# Fitting a nanobody to a ribonuclease P protein

A helical surface that mixes charged side chains with nonpolar ones poses a chemical problem: a binder must cover the greasy parts without stranding a charge or burying an unpaired polar group. Here that surface belongs to the ribonuclease P protein component from Terriglobales, and the binder is a nanobody. All structures and effects come from computational prediction, and none has been confirmed by experiment.

Target sequence: MSAVPRDQHTFHGYSKEFRLRKHADYDRVYKQGRRQFSQNMTFFVLNRDISGAEPRSVRIGITVGRALGGAVDRNRIKRRMREAVRSGIGLLDPENLPLDIVINPKKPVMKQPFEKLCSEVARGFIQIATQAHAR

Starting nanobody: QVQLQESGGGLVQPGGSLRLSCAASGRIFNILAASWFRQAPGKEREFVAVAAFDDGDAFYADSVQGRFTVSRDDAKNTVYLQMNSLKPEDTAVYYCAILAIDPYGRTSTYWGQGTQVTVSS

Co-folded model of the target and the binder:
Amino acid sequence: MSAVPRDQHTFHGYSKEFRLRKHADYDRVYKQGRRQFSQNMTFFVLNRDISGAEPRSVRIGITVGRALGGAVDRNRIKRRMREAVRSGIGLLDPENLPLDIVINPKKPVMKQPFEKLCSEVARGFIQIATQAHAR
Amino acid sequence: QVQLQESGGGLVQPGGSLRLSCAASGRIFNILAASWFRQAPGKEREFVAVAAFDDGDAFYADSVQGRFTVSRDDAKNTVYLQMNSLKPEDTAVYYCAILAIDPYGRTSTYWGQGTQVTVSS
């Protein structure tokens, strides 16, 4: 992002630059990150050691476990979670927060109103940012 | 589409107070959360404060803790940053970011254009 915020547009949301894509990076977050529990999802959070050319931006991944249902159900969960992340990621100032985050939704996520999922993701992000900035 | 307008910035003496406002110019239904950031010339944008309004939780950067307060007026769809005991180090452009329901029923985050705060004798 530039030093100046976007004009009058909605923040870009959950574009490619903010996605955690590599299996090795997911594994690192699971092994080395801290866990942050909420009602319908778990956040795994790892501070990224930015040395050299490492990006300063947040990277967020979503893992929908097979226990949550068949392919149709898991795809629906993943779409809802991606949209919830898109809605709230701007609260983080995502170009200036070098964290890797993996979000694991739990089974009840399918039954929740979408607005409640958005609020829960936003609250999770606020808690993550609070801990990142308290140092 | 929804547009945010920060206001309330200006020139103030050290020890003074300002209240920044961040109001949507379009129709929104609910403000769910808000963040404030600031950027001084030649520096990176830094976190100031964040609040989640459904449970009333808020968190502040150490540099502003006890001096700044985030609040919301639901009737006016406006978020505020009350800034007390201002210091020259608080000089910056201040930006708000608001998580809200937009006119199409989607939940989105919007950023304002920024308002200048200058703390100087």

Numbering runs sequentially along each chain, without an antibody scheme. Mutations are always in the nanobody, and each variant is compared with the parent sequence, the best design up to that point.

## 1. Ala33→Leu

What does Ala33→Leu in CDR1 do? It is computed to be favorable and enters the parent sequence. Alanine meets target Leu91, whereas leucine, with the nanobody repositioned, lies against target Ala122 and Arg123. The longer side chain probably covers more of that helix, and neighboring binder Leu32 now reaches target Glu115.

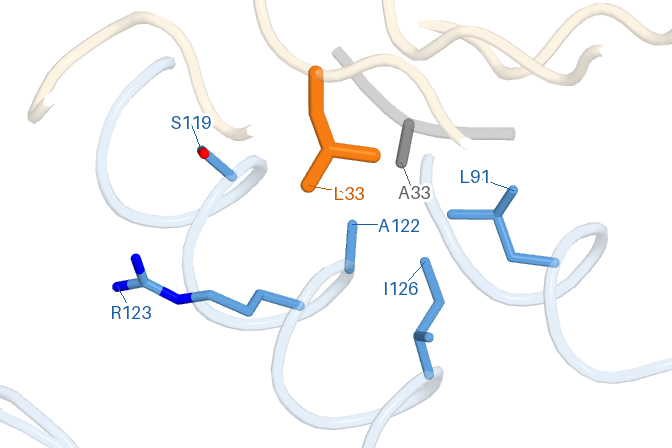
Ala33→Leu near target Leu91, Ala122 and Arg123, with the old side chain gray, the new one orange and target residues blue. Dashes in these pictures mark polar contacts in a single prediction; the text follows the consensus of the predictions, so the two can differ.

## 2. Leu99→Trp

How does Leu99→Trp in CDR3 fare? This mutation is computed to be strongly unfavorable. Leucine rests against target Ser87, Cys118 and Ser119. Tryptophan adds hydrogen bonds to that Ser87, but the nanobody moves and binder Asp54 loses its salt bridge to target Lys116. The ring may be too bulky for the original arrangement.

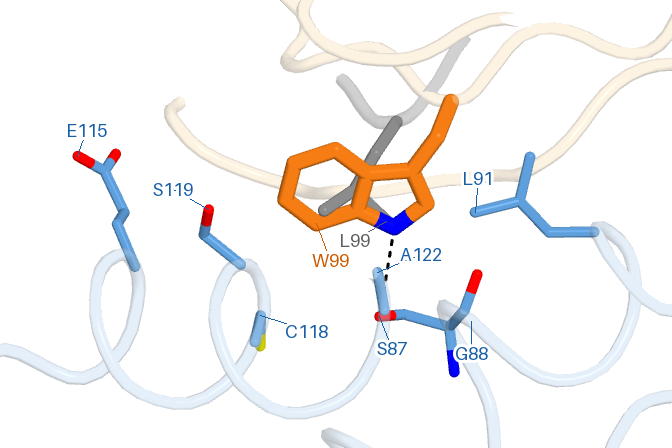
Leu99→Trp among target Ser87, Leu91, Cys118 and Ser119.

## 3. Leu33→Met/Val50→Arg/Asp57→Phe/Phe59→Arg

What follows from Leu33→Met/Val50→Arg/Asp57→Phe/Phe59→Arg, across CDR1 and CDR2? The set is computed to be highly unfavorable. Methionine retains leucine's partners, but Phe57 gives up a salt bridge to target Arg123, and Arg50 sets a charged residue against nonpolar target Ile126. Either could cost, though neither is isolated.

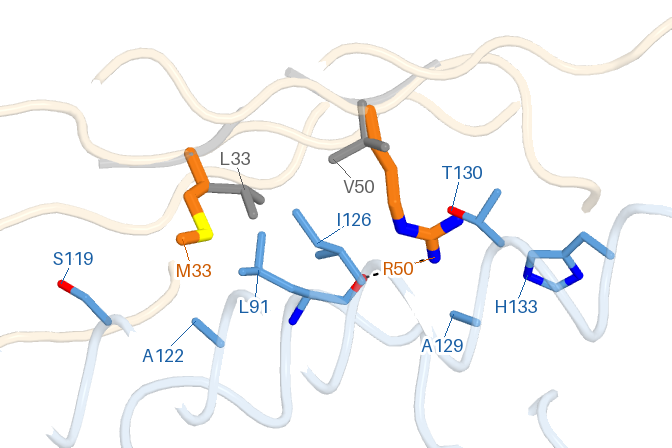
Leu33→Met and Val50→Arg near target Ala122 and Ile126, with the old binder laid onto the new pose.

## 4. Leu33→Tyr/Ala52→Leu/Arg106→Asp/Ser108→Gln

What about Leu33→Tyr/Ala52→Leu/Arg106→Asp/Ser108→Gln, spanning all three CDRs? The computed effect is strongly unfavorable. Tyr33 leaves target Ala122 and Arg123 for target Ser87 and Leu91, while Leu52 meets that arginine. Asp106 and Gln108 find no lasting partner, so an acid at 106 gains no salt bridge to target Arg86.

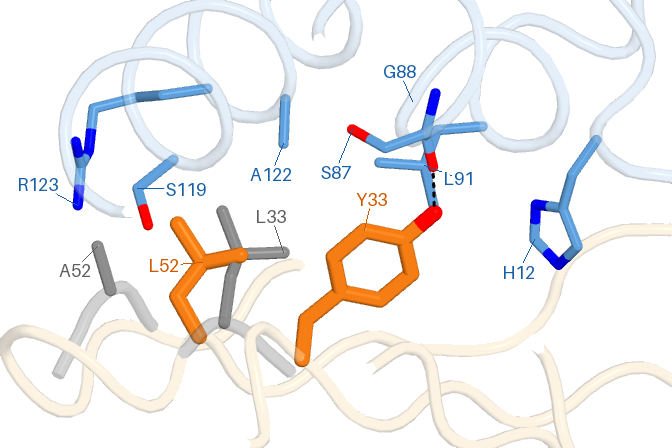
Leu33→Tyr and Ala52→Leu near target Ser87, Leu91 and Arg123.

## 5. Thr107→Glu

How does CDR3 respond to Thr107→Glu? The change is computed to be severely unfavorable. Threonine nestles against target Ser87 and Cys118, with a backbone hydrogen bond to target Arg86. The variant yields no reliable docked arrangement, so it is only an inference that this niche resists a carboxylate.

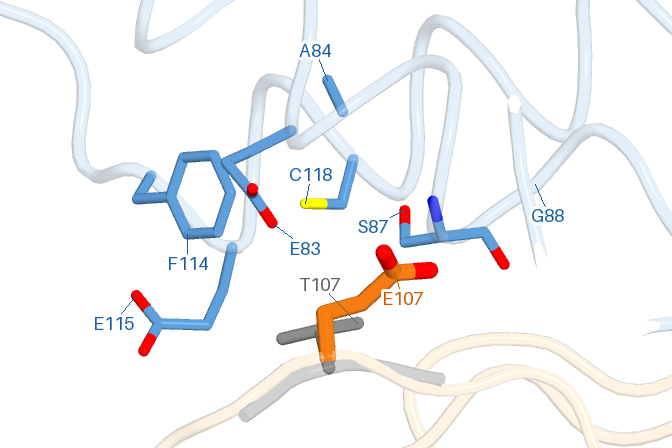
Thr107→Glu near target Ser87, Glu115 and Cys118, with the variant laid onto the earlier design's pose.

## 6. Thr109→Tyr

What is the effect of Thr109→Tyr in CDR3? It is computed to be very unfavorable. Threonine hydrogen-bonds to the backbone of target Ser87, in part through its own backbone. Tyrosine keeps only the contact with target Leu91, and binder Trp111 loses its bond to target Gly90. The ring probably prevents a close approach.

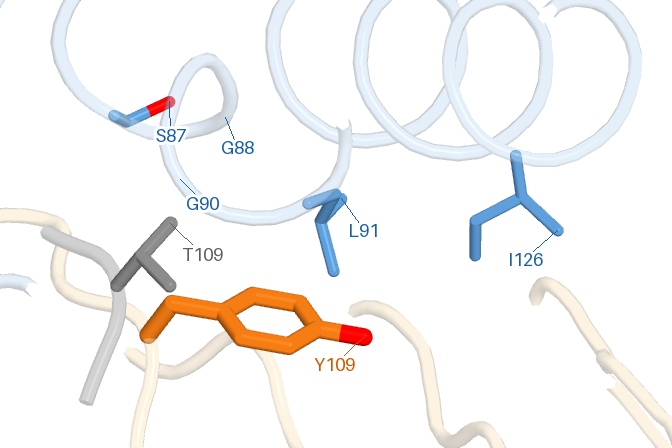
Thr109→Tyr beside target Ser87, Gly90 and Leu91.

## 7. Leu32→Asp

What happens with Leu32→Asp in CDR1? A large unfavorable effect is computed. Leucine leans on target Glu115, while aspartate hydrogen-bonds to target Ser119 in an altered orientation. Lost nonpolar contact and repulsion from the glutamate plausibly outweigh that bond.

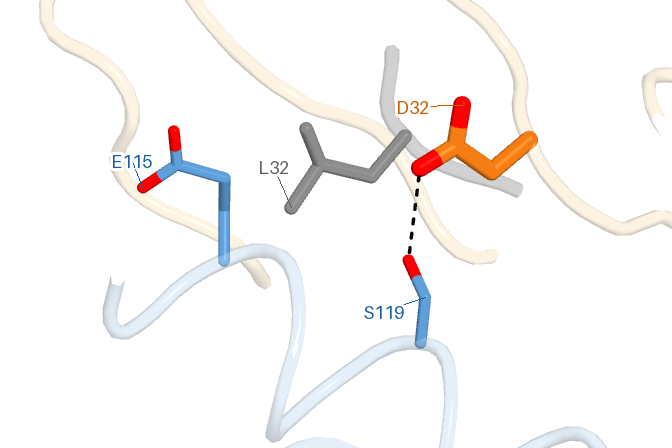
Leu32→Asp near target Glu115 and Ser119.

## 8. Leu32→Lys/Asp54→Gly/Asp55→Glu/Leu99→His

How does Leu32→Lys/Asp54→Gly/Asp55→Glu/Leu99→His, involving every CDR, compare? It is computed to be about neutral, and the parent sequence stays. Salt bridges to target Lys116 and Arg123 disappear as the nanobody resettles. Lys32 now meets target Ser87 and Phe114, and His99 meets target Gly90 and Leu91, which may compensate.

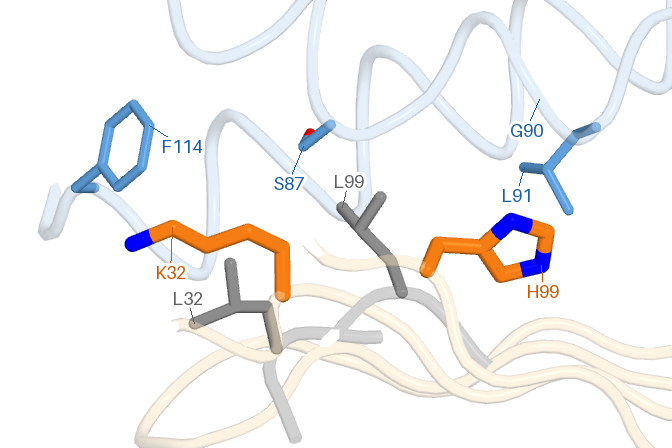
Leu99→His and Leu32→Lys near target Ser87, Leu91 and Phe114, with the old binder laid onto the new pose.

## 9. Thr109→Asn

What does Thr109→Asn do in CDR3? It is computed to be essentially neutral and is not kept. Asparagine preserves threonine's hydrogen bonds to target Ser87 and its contact with target Leu91. A compact polar side chain appears sufficient here.

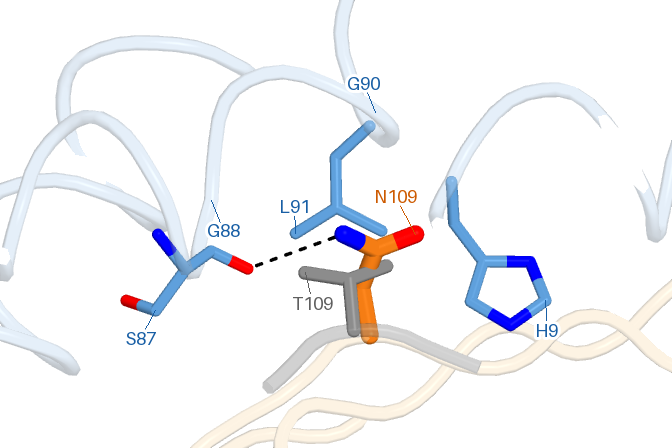
Thr109→Asn beside target Ser87, Gly90 and Leu91.

## 10. Leu32→Val/Asp54→Pro/Asp57→Leu/Phe59→Gly

Where does Leu32→Val/Asp54→Pro/Asp57→Leu/Phe59→Gly, in CDR1 and CDR2, lead? The combination is computed to be unfavorable. Val32 still touches target Glu115, but replacing the aspartates removes salt bridges to target Lys116 and Arg123. Leu57 holds that arginine through a backbone hydrogen bond instead. No single loss can be blamed.

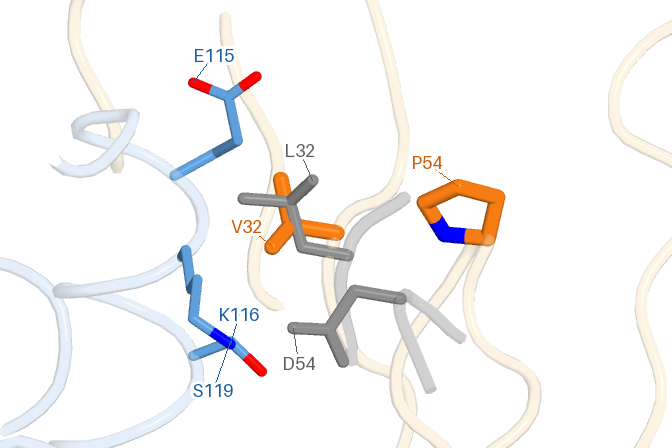
Leu32→Val and Asp54→Pro near target Glu115 and Lys116.

## 11. Gly56→Glu/Leu99→Val/Ile101→Phe/Thr109→Ala

How does Gly56→Glu/Leu99→Val/Ile101→Phe/Thr109→Ala, in CDR2 and CDR3, turn out? Its computed effect is unfavorable. Glu56 finds no partner, while Phe101 makes fuller contact with target Glu115. Val99 trades leucine's partners for target Leu91, and Ala109 keeps the main-chain bond to target Ser87 but loses the side-chain one. These smaller residues may loosen the fit.

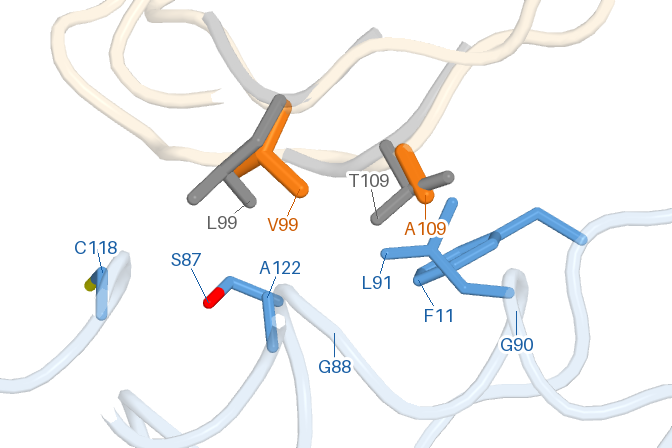
Thr109→Ala and Leu99→Val near target Ser87, Leu91 and Cys118.

## 12. Ser35→Ala/Asp54→Leu/Ala97→Ile/Leu99→Thr

What comes of Ser35→Ala/Asp54→Leu/Ala97→Ile/Leu99→Thr, across the three CDRs? It is computed to be strongly unfavorable. Ala35 and Ile97 only graze target Leu91, and Leu54 exchanges a salt bridge to target Lys116 for nonpolar contact. Thr99 retains target Ser87 but lets go of target Cys118 and Ser119, perhaps contributing to the nanobody's displacement.

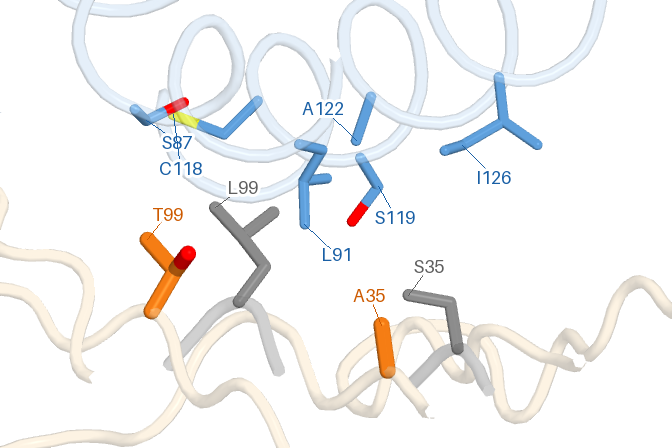
Leu99→Thr and Ser35→Ala near target Ser87, Leu91 and Cys118.

## 13. Leu33→Ile/Asp57→His/Phe59→Asn/Ser108→Arg

What results from Leu33→Ile/Asp57→His/Phe59→Asn/Ser108→Arg, again in all the CDRs? The set is computed to be highly unfavorable. Ile33 keeps leucine's partners, and Asn59 and Arg108 remain peripheral. His57 loses the salt bridge to target Arg123, but binder Asp54 takes it over. The contacts do not explain so large a decline.

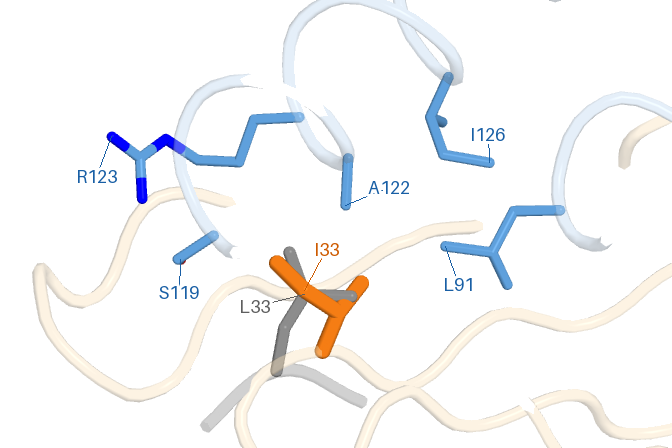
Leu33→Ile near target Ala122, Arg123 and Ile126.

## 14. Asp57→Pro/Ile101→Leu/Arg106→Tyr/Thr107→Ile

How does Asp57→Pro/Ile101→Leu/Arg106→Tyr/Thr107→Ile, in CDR2 and CDR3, perform? It is computed to be favorable and becomes the parent sequence. Tyr106 lies against target Arg86 and hydrogen-bonds to it, replacing a like charge. Ile107 keeps threonine's contacts and adds target Phe114 and Glu115, and Leu101 closes on that glutamate too. Pro57 swaps the salt bridge to target Arg123 for a backbone hydrogen bond. Fuller nonpolar contact and less repulsion may both help, but the credit cannot be divided.

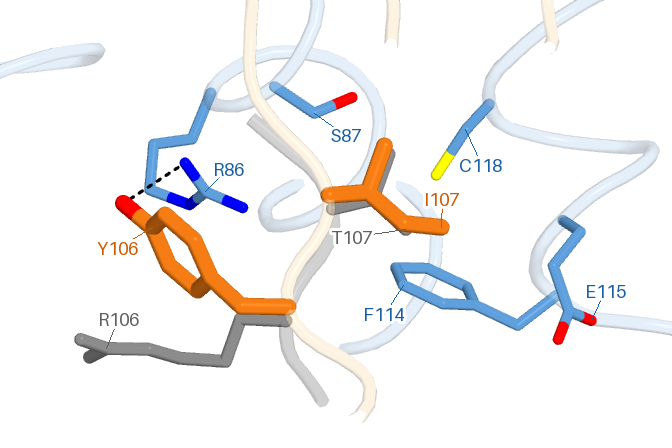
Thr107→Ile and Arg106→Tyr near target Arg86, Phe114, Glu115 and Cys118.

## 15. Phe53→Leu/Pro57→Ser/Leu99→Pro/Tyr106→Gln

What does Phe53→Leu/Pro57→Ser/Leu99→Pro/Tyr106→Gln, in CDR2 and CDR3, bring? A strongly unfavorable change is computed. Leu53 falls out of contact, Ser57 loses the bond to target Arg123, and Gln106 merely brushes target Arg86. Pro99 leaves leucine's site for target Leu91 and might also distort the loop.

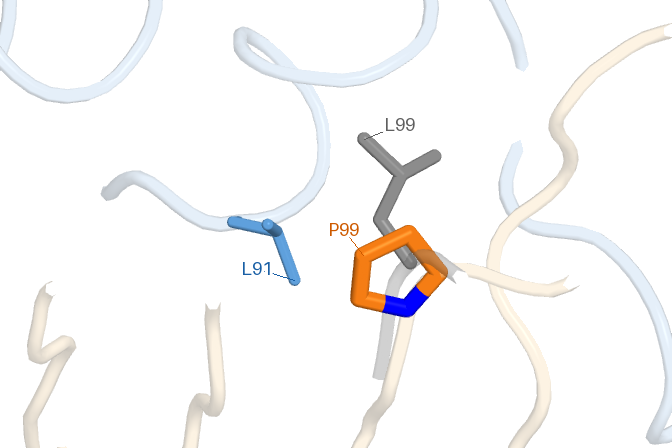
Leu99→Pro near target Leu91, with the old binder laid onto the new pose.

## 16. Gly56→Gln

What is the effect of Gly56→Gln in CDR2? It is computed to be roughly neutral, leaving the parent sequence unchanged. Glutamine rests against target Arg123, which glycine only skims, but the added contact brings no evident benefit.

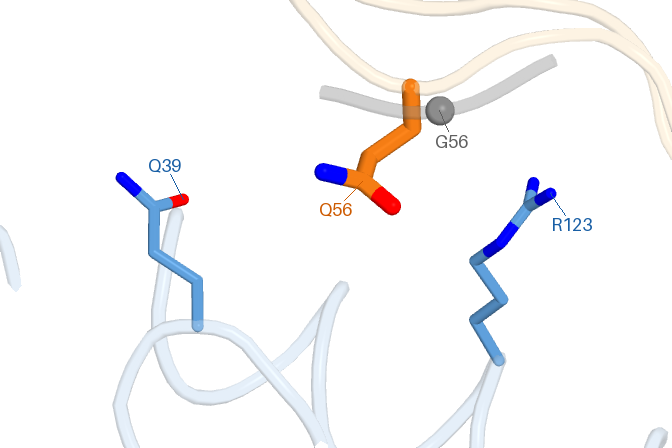
Gly56→Gln near target Arg123.

## The resulting design

The best design is variant 14, carrying Ala33→Leu/Asp57→Pro/Ile101→Leu/Arg106→Tyr/Thr107→Ile. It is computed to be far more favorable than the start, with a confidently predicted interface.

Final nanobody: QVQLQESGGGLVQPGGSLRLSCAASGRIFNILLASWFRQAPGKEREFVAVAAFDDGPAFYADSVQGRFTVSRDDAKNTVYLQMNSLKPEDTAVYYCAILALDPYGYISTYWGQGTQVTVSS

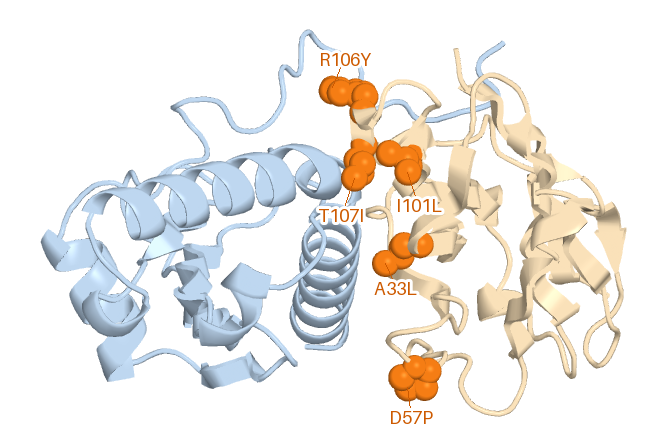
The whole final complex, with the target pale blue, the binder pale orange and side chains that differ from the start as orange spheres.

## What this target wants

The predictions favor medium-sized aliphatic side chains along the target's helices: binder Leu33 against target Ala122, Arg123 and Ile126, Leu99 against target Ser87, Cys118 and Ser119, and Leu32 beside target Glu115. Binder Pro57, Leu101, Tyr106 and Ile107 are supported only as a group, with the tyrosine engaging target Arg86 and the isoleucine reaching target Phe114. Binder position 109 suits a small polar residue, threonine or asparagine, that can hydrogen-bond to the backbone of target Ser87.

The predictions disfavor aspartate at binder position 32, glutamate at 107, tryptophan at 99 and tyrosine at 109. Here a close fit appears to count for more than an extra hydrogen bond or any one salt bridge.